Mutating a nanobody against a HigA antidote protein

A tryptophan sits in a helix of the target, a bacterial addiction module antidote protein of the HigA family, among phenylalanines and leucines that make a largely hydrophobic site. The binder is a nanobody of 125 residues. Every structure here, and every gain, loss or lack of change, is estimated by computation rather than measured.

Target sequence: MVTAHALAIDLRVPAPRINDIVRERRSITPDTALRLARYFGTTPQFWLNLQSSFDLRKAEREVGDKVAKEVRPMSRAA

Starting nanobody: QVQLQESGGGLVQPGGSLRLSCAASGLIFSVSSVGWFRQAPGKEREFVAMIRGLDGSTDYADSVKGRFTISRDNGKNTVYLQMDSLKPEDTAVYYCAAGFRLGGTLRSESDADSWGQGTQVTVSS

The two are predicted to dock like this:
């Protein structure tokens, strides 16, 4: 029912911002989180937590193996 | 914050049809990606179908493509899974899931931010 274009109008942001978020080309920033929170009746932190979880999942897929290979856990005394 | 409620499960003969519903309260549901996963006894939960928020694009597991249809109802916070040509292999608990990050993917369990409690579908003669 709600489209990206209609949402952008209601949030008072350019439509490309919402379209890019939907296509995973743009992060939900604190400014966008404040607008979404007021619009939907949530906390702004709700939206930032969703973005943080998304970012972590993406990073794990893209560089997780590389990080595991090249970064050693801190070692205690031998 | 968003609670999901499945309905429409039951017992049906092979070749039959069922329509599952997933209803939610809250304005966020209207922009959420929503989907269905299923778990057969002794098996891992698997992706079945999803419909993205905001653009309405759909995606299906190969095993159900052409037989199942996901849709979102205009004017209601409800997503439907129409299941046609049901086979014994479709027997499972079906779970509704939602991802709240504006139109995100929902093909993996880790993409879900909320789950329903499940509805049993049994296909048996």
């Amino acid at each position: 029912m709600v489209t990206a274009h209609a949402l952008a109008i209601d949030l008072r942001v350019p439509a490309p911002r919402i379209n890019d978020i939907v296509r995973e080309r743009r992060s939900i920033t604190p400014d966008t989180a404040l607008r979404l929170a007021r619009y939907f009746g949530t906390t702004p932190q709700f939206w930032l937590n969703l973005q943080s979880s998304f970012d972590l999942r993406k990073a794990e897929r893209e560089v997780g193996d590389k990080v595991a290979k090249e970064v050693r856990p801190m070692s205690r005394a031998a | 914050q968003v609670q999901l409620q499945e309905s429409g499960g039951g017992l049906v003969q092979p070749g039959g049809s069922l329509r599952l519903s997933c209803a939610a309260s809250g304005l966020i549901f209207s922009v959420s990606s929503v989907g269905w996963f299923r778990q057969a006894p002794g098996k891992e939960r698997e992706f079945v179908a999803m419909i993205r928020g905001l653009d309405g694009s759909t995606d299906y597991a190969d095993s159900v493509k052409g037989r199942f249809t996901i849709s979102r109802d205009n004017g209601k916070n409800t997503v439907y899974l129409q299941m046609d040509s049901l086979k014994p292999e479709d027997t499972a608990v079906y779970y509704c899931a939602a991802g709240f990050r504006l139109g995100g993917t929902l093909r993996s369990e880790s993409d879900a931010d909320s789950w329903g409690q499940g509805t049993q579908v049994t296909v048996s003669s």

Numbering runs sequentially along each chain, with no antibody scheme. The tryptophan is the target's Trp47, initially contacted by the binder's Ile28 in CDR1 and Leu102 in CDR3. Each variant is made from the running best and compared with it, beginning with the starting nanobody.

What happens when L54Y in CDR2 is combined with F100Y, R101K and D111R in CDR3? The variant is predicted to be severely damaging. In the starting design, Leu54 lies against the target's Thr3 and Ala4, Phe100 against its Phe46 and Leu50, and Arg101 against its Phe54, while Asp111 has no stable contact. The variant cannot be placed reliably. Adding hydroxyls at nonpolar contacts may be costly, but no single mutation can be blamed.

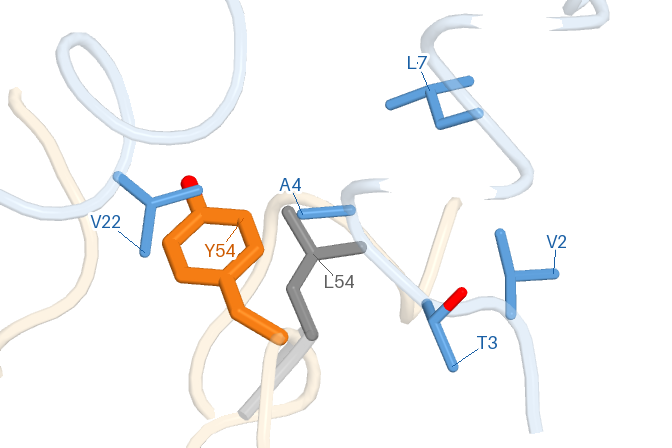
L54Y near the target's Thr3, Ala4, Leu7 and Val22, overlaid on the earlier pose, with the old side chain gray, the new one orange and target residues blue. Here and below, any dashes link polar atoms that lie close in one sampled model; the text counts only contacts that most of the models share.

What does G56D do in CDR2? It is expected to reduce affinity. The binder's Gly56 has no lasting contact with the target, and with aspartate the binding position becomes uncertain. No lost contact explains this, though replacing glycine adds a charge here and restricts the loop's backbone.

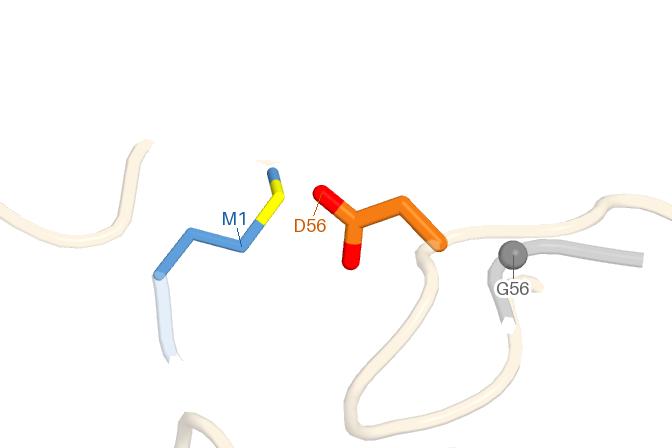
G56D beside the target's Met1.

How does D111W fare in CDR3? A large drop in affinity is expected. The binder's Asp111 does not steadily engage the target, yet the tryptophan variant has no dependable binding mode. The contacts offer no explanation; one possibility is that the aspartate helps shape its own loop.

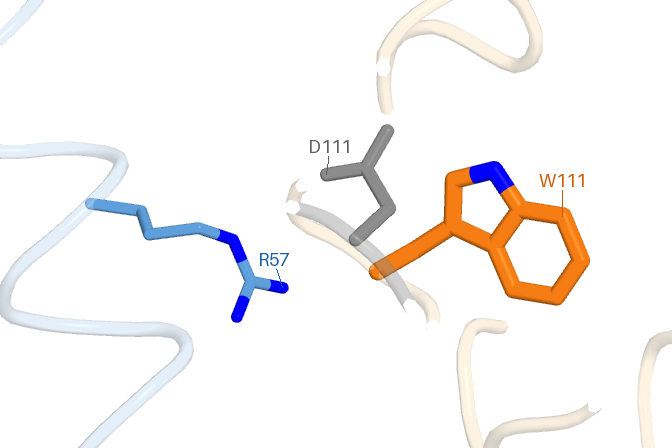
D111W, overlaid on the earlier pose, with the target's Arg57.

What comes of L27R in CDR1? This mutation is expected to enhance affinity, and the variant becomes the running best. The binder's Leu27 rests on the target's Phe40. Arginine keeps that contact and adds a hydrogen bond to the backbone of the target's Tyr39. Its long carbon chain can plausibly stand in for leucine while its tip reaches a polar partner.

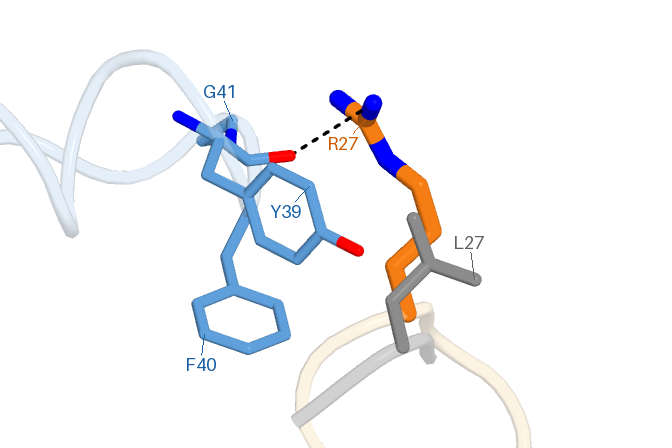
L27R with the target's Tyr39, Phe40 and Gly41.

With Arg27 carried forward, what is the effect of L54A? It is predicted to be very damaging. The binder's Leu54 touches the target's Thr3 in the running best, and the alanine variant finds no reliable fit. A lone methyl group probably covers too little of this surface.

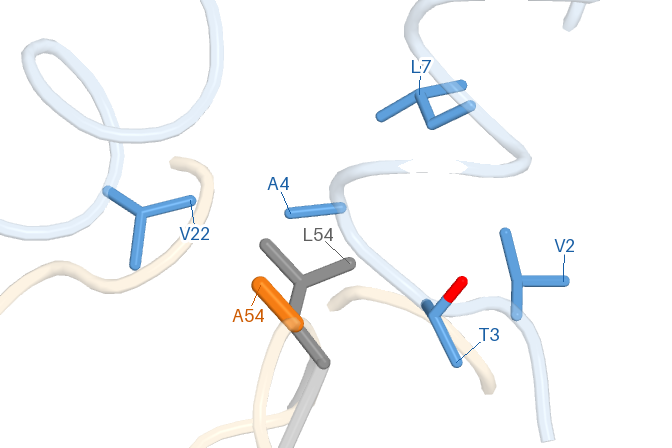
L54A with the target's Val2, Thr3, Ala4, Leu7 and Val22.

What about R27Y, L54F, R101N and D113E together? They are expected to reduce affinity sharply, and the model of the complex becomes unreliable. Beforehand, the binder's Arg27 engages the target's Tyr39 and Phe40, Leu54 meets Thr3, and Asp113 grazes Leu50. The binder's Arg101 by now forms a salt bridge with the target's Glu24, hydrogen-bonds to the Ile21 backbone and leans on Phe54. With so much disturbed at once, the result is no verdict on any one mutation.

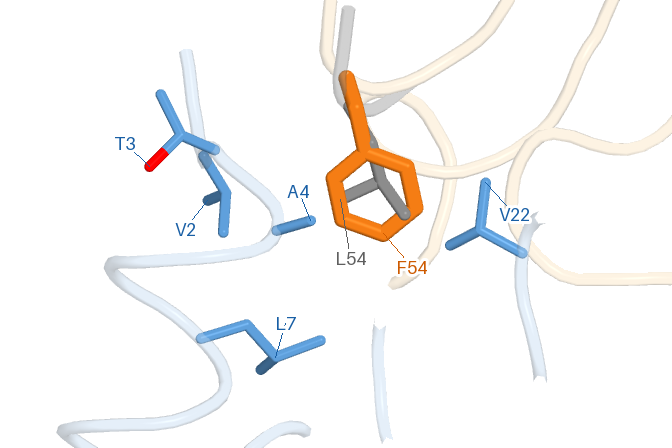
L54F with the target's Val2, Thr3, Ala4, Leu7 and Val22.

How does L54Y do by itself? The prediction is again strongly damaging. Leucine's contact with the target's Thr3 gives way to a complex with no trustworthy arrangement. The nearby target surface is mostly nonpolar, so tyrosine's hydroxyl may lack a partner or make the side chain too long.

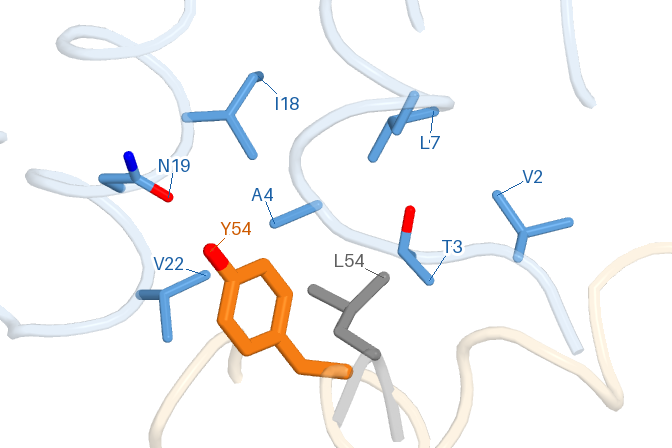
L54Y, overlaid on the earlier pose, with target residues including Thr3, Ala4, Leu7 and Val22.

What follows from combining S30N, R101G, L102S and D113Y? This set is expected to reduce affinity greatly. The binder's Ser30 only brushes the target's Met1, Val2 and Phe40, as Asp113 does Leu50. Arg101, however, holds the salt bridge to the target's Glu24, and Leu102 nestles among its Leu7, Ile21, Leu36 and Trp47. No convincing complex emerges. Shortening those two side chains is a likely cause, though this variant does not isolate it.

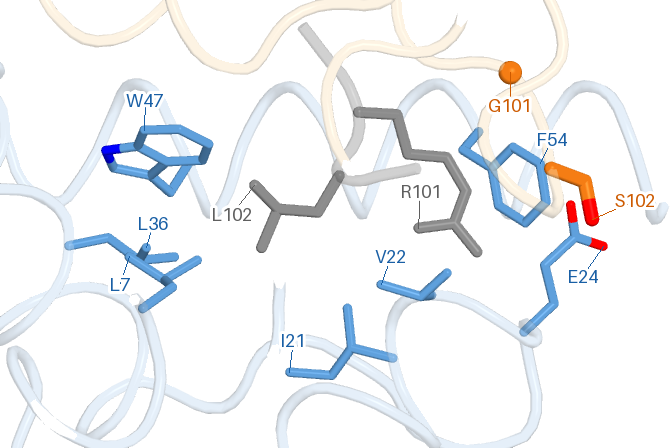
L102S and R101G, overlaid on the earlier pose, with target residues including Ile21, Glu24, Leu36, Trp47 and Phe54.

What does F100M change in CDR3? It is predicted to be highly damaging. The binder's Phe100 presses against the target's Phe46 and Leu50, whereas the methionine variant's placement is uncertain. Both side chains are hydrophobic, which suggests that the flat, rigid shape of the ring matters too.

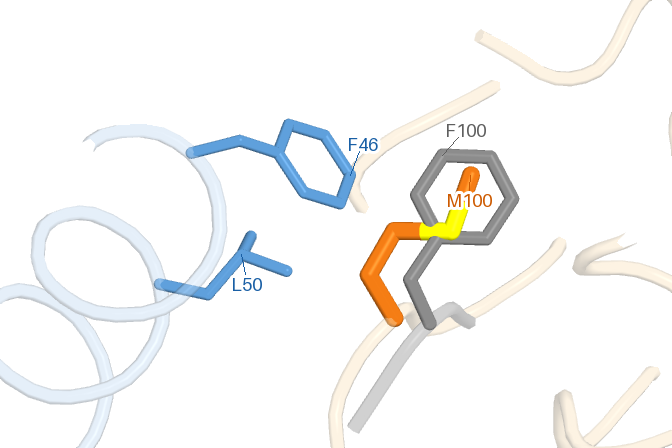
F100M with the target's Phe46 and Leu50.

Where do L54T, G56D, R101K and S110D lead? Together they are expected to reduce affinity substantially. In the running best, Leu54 contacts the target's Thr3, Gly56 skims its Met1, Arg101 pairs with its Glu24, and the backbone of Ser110 hydrogen-bonds to its Arg57. The variant does not settle into a credible complex. Lysine keeps the positive charge at position 101, but the accompanying mutations prevent a judgment on whether charge is enough.

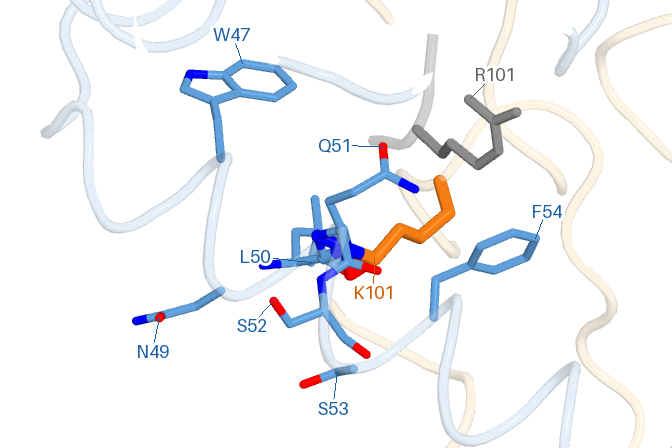
R101K with target residues including Trp47, Leu50 and Phe54.

How does L54F behave alone? It is predicted to be advantageous, and it joins Arg27 in the running best. Where leucine touches only the target's Thr3, phenylalanine also reaches Ala4, Leu7 and Val22. Elsewhere, the binder's Arg27 loses contact with the target's Phe40, and Leu102 with its Leu7. Given the alanine and tyrosine results, this patch seems to favor a large, wholly nonpolar side chain. The same mutation was in an earlier losing combination, which shows how a group can hide a useful member.

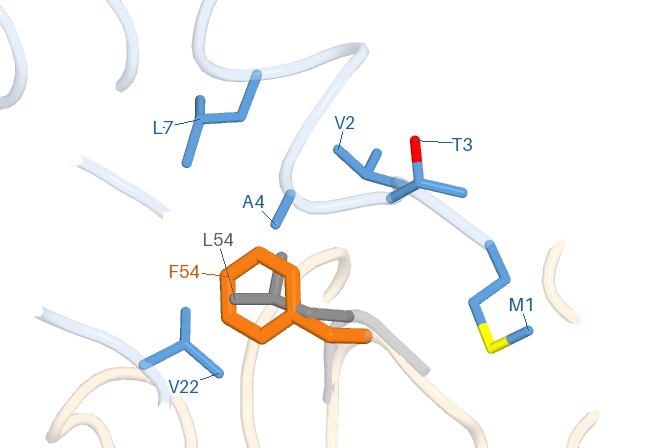
L54F with the target's Met1, Val2, Thr3, Ala4, Leu7 and Val22.

What is the result of R101N on this background? A steep loss of affinity is expected. The binder's Arg101 lies along the target's Glu24 and Phe54 and forms a salt bridge with the glutamate. With asparagine, the binding geometry is in doubt. Being short and neutral, it presumably supplies neither the reach nor the charge.

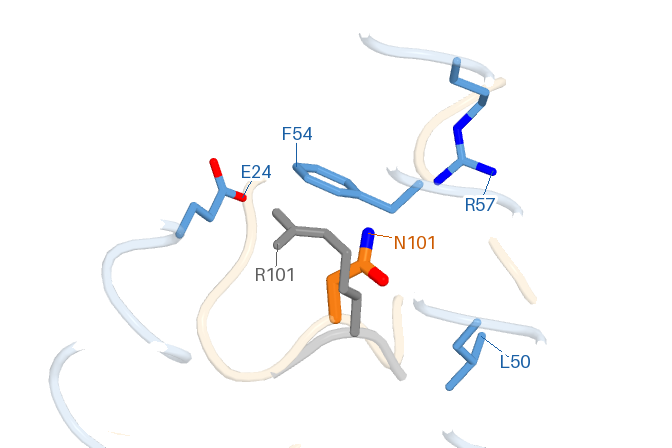
R101N with the target's Glu24, Leu50, Phe54 and Arg57.

What happens with G103L in CDR3? This mutation is predicted to be seriously damaging. The binder's Gly103 makes only glancing contact with the target's Val22, and the leucine variant cannot be positioned with confidence. There may be no room for a side chain, or the loop may need glycine's flexibility to seat the neighboring Arg101 and Leu102.

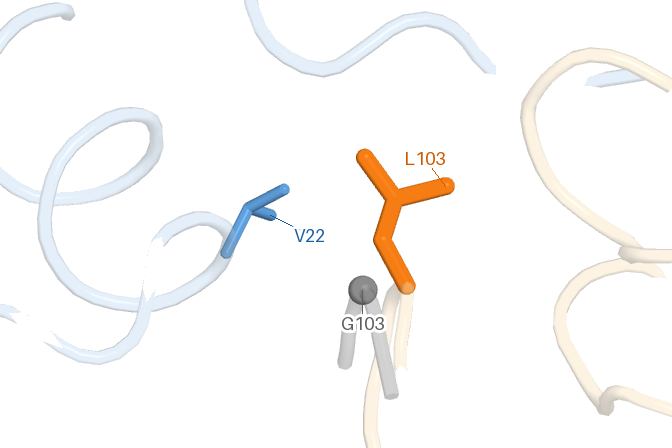
G103L beside the target's Val22.

How do R52K and G56D in CDR2 fare with G104V and S110N in CDR3? The combination is expected to enhance affinity, and all four mutations enter the running best. The binder's Asp56 rests against the target's Met1, which glycine only skimmed. Positions 52 and 104 have no stable target contact before or after, and position 110 stays at the fringe of the target's Arg57. The binder's Arg27 regains the target's Phe40, while Arg101 loses its packing against Glu24 but keeps the salt bridge. These small shifts do not single out a cause, and G56D alone was unfavorable in the starting design.

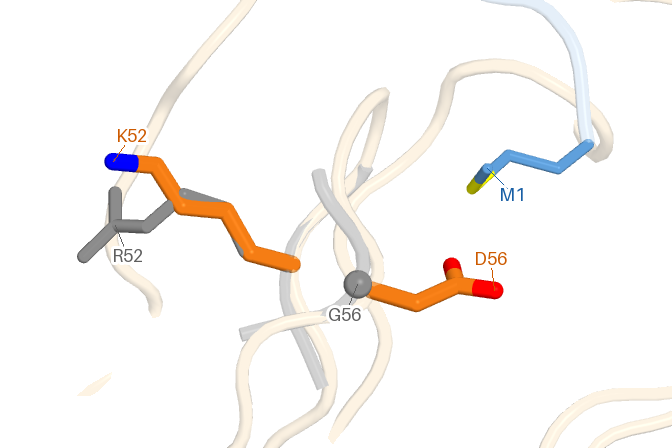
G56D and R52K, shown with the target's Met1.

What does R27F do to this design? It is expected to reduce affinity considerably. The binder's Arg27 contacts the target's Phe40, but phenylalanine holds no steady contact at all. The binder's Ile28 gains the target's Phe40 and loses Phe46, and Arg101 trades its Glu24 salt bridge for hydrogen bonds to the backbone of the target's Ile21 and Arg26. A rigid ring may fit less easily here than leucine or arginine, shifting the wider interface.

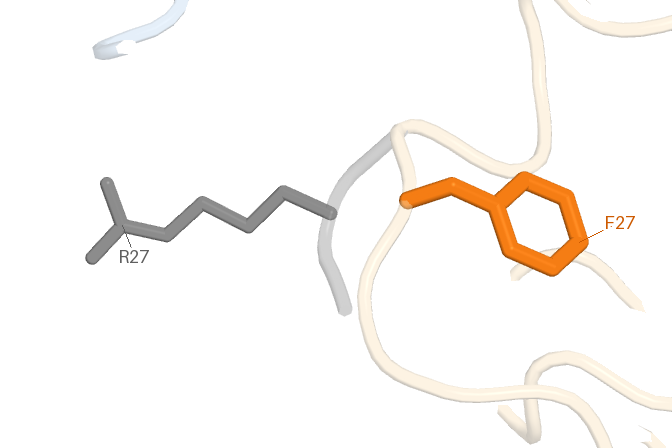
R27F, with the old binder overlaid on the new pose and no target residue near enough to draw.

What difference does D56A make? It is predicted to be tolerated, with essentially unchanged affinity, so the running best keeps Asp56. Alanine contacts the target's Met1 as aspartate does, and the backbone of the binder's Asn110 gains a hydrogen bond to the target's Arg57. The negative charge at position 56 therefore appears dispensable.

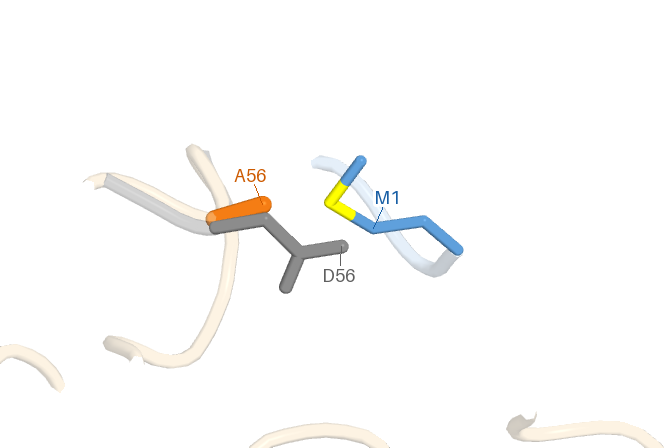
D56A beside the target's Met1.

What about L102Y in CDR3? The predicted effect is severely damaging. The binder's Leu102 fits among the target's Ile21, Leu36 and Trp47, and the tyrosine variant has no well-defined pose. This hydrophobic pocket probably cannot accommodate a longer ring with a polar tip.

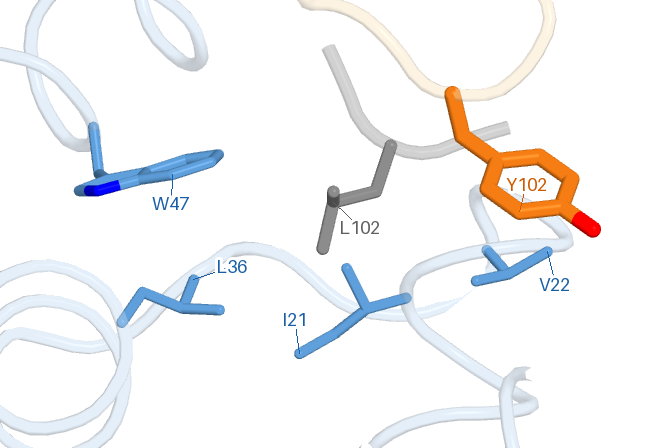
L102Y with the target's Ile21, Val22, Leu36 and Trp47.

The best design overall carries L27R, R52K, L54F, G56D, G104V and S110N. It is expected to have much higher affinity than the starting nanobody, although its modelled interface is only moderately confident.

Final sequence: QVQLQESGGGLVQPGGSLRLSCAASGRIFSVSSVGWFRQAPGKEREFVAMIKGFDDSTDYADSVKGRFTISRDNGKNTVYLQMDSLKPEDTAVYYCAAGFRLGVTLRSENDADSWGQGTQVTVSS

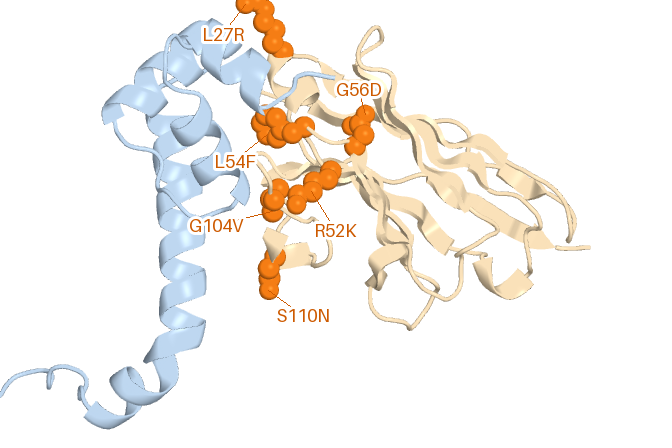
The whole final complex, with the target pale blue, the binder pale orange and side chains that differ from the start as orange spheres.

For this target, the predictions favor well-fitted hydrophobic side chains flanked by arginines. In CDR3, they favor phenylalanine at position 100 against the target's Phe46 and Leu50, leucine at 102 against its Ile21, Leu36 and Trp47, and glycine at 103. Between the first two, the binder's Arg101 offers a long, positive side chain to the target's Glu24 and Phe54. In CDR2, position 54 does best with a nonpolar aromatic ring spanning the target's Thr3, Ala4, Leu7 and Val22, while aspartate or alanine serves at 56.

In CDR1, arginine is preferred at position 27 beside the target's Phe40, though its hydrogen bond to Tyr39 does not persist in the final model. The binder's Ile28 covers the target's Phe46 and Trp47, its Val31 covers Val2 and Phe40, and framework Asn74 touches Met1, but none of these three was varied.

The predictions argue against tyrosine at binder positions 54 and 102, shrinking 54 or 101, methionine at 100, phenylalanine at 27, and added bulk at 103 or 111, even though those last two positions have little or no contact with the target.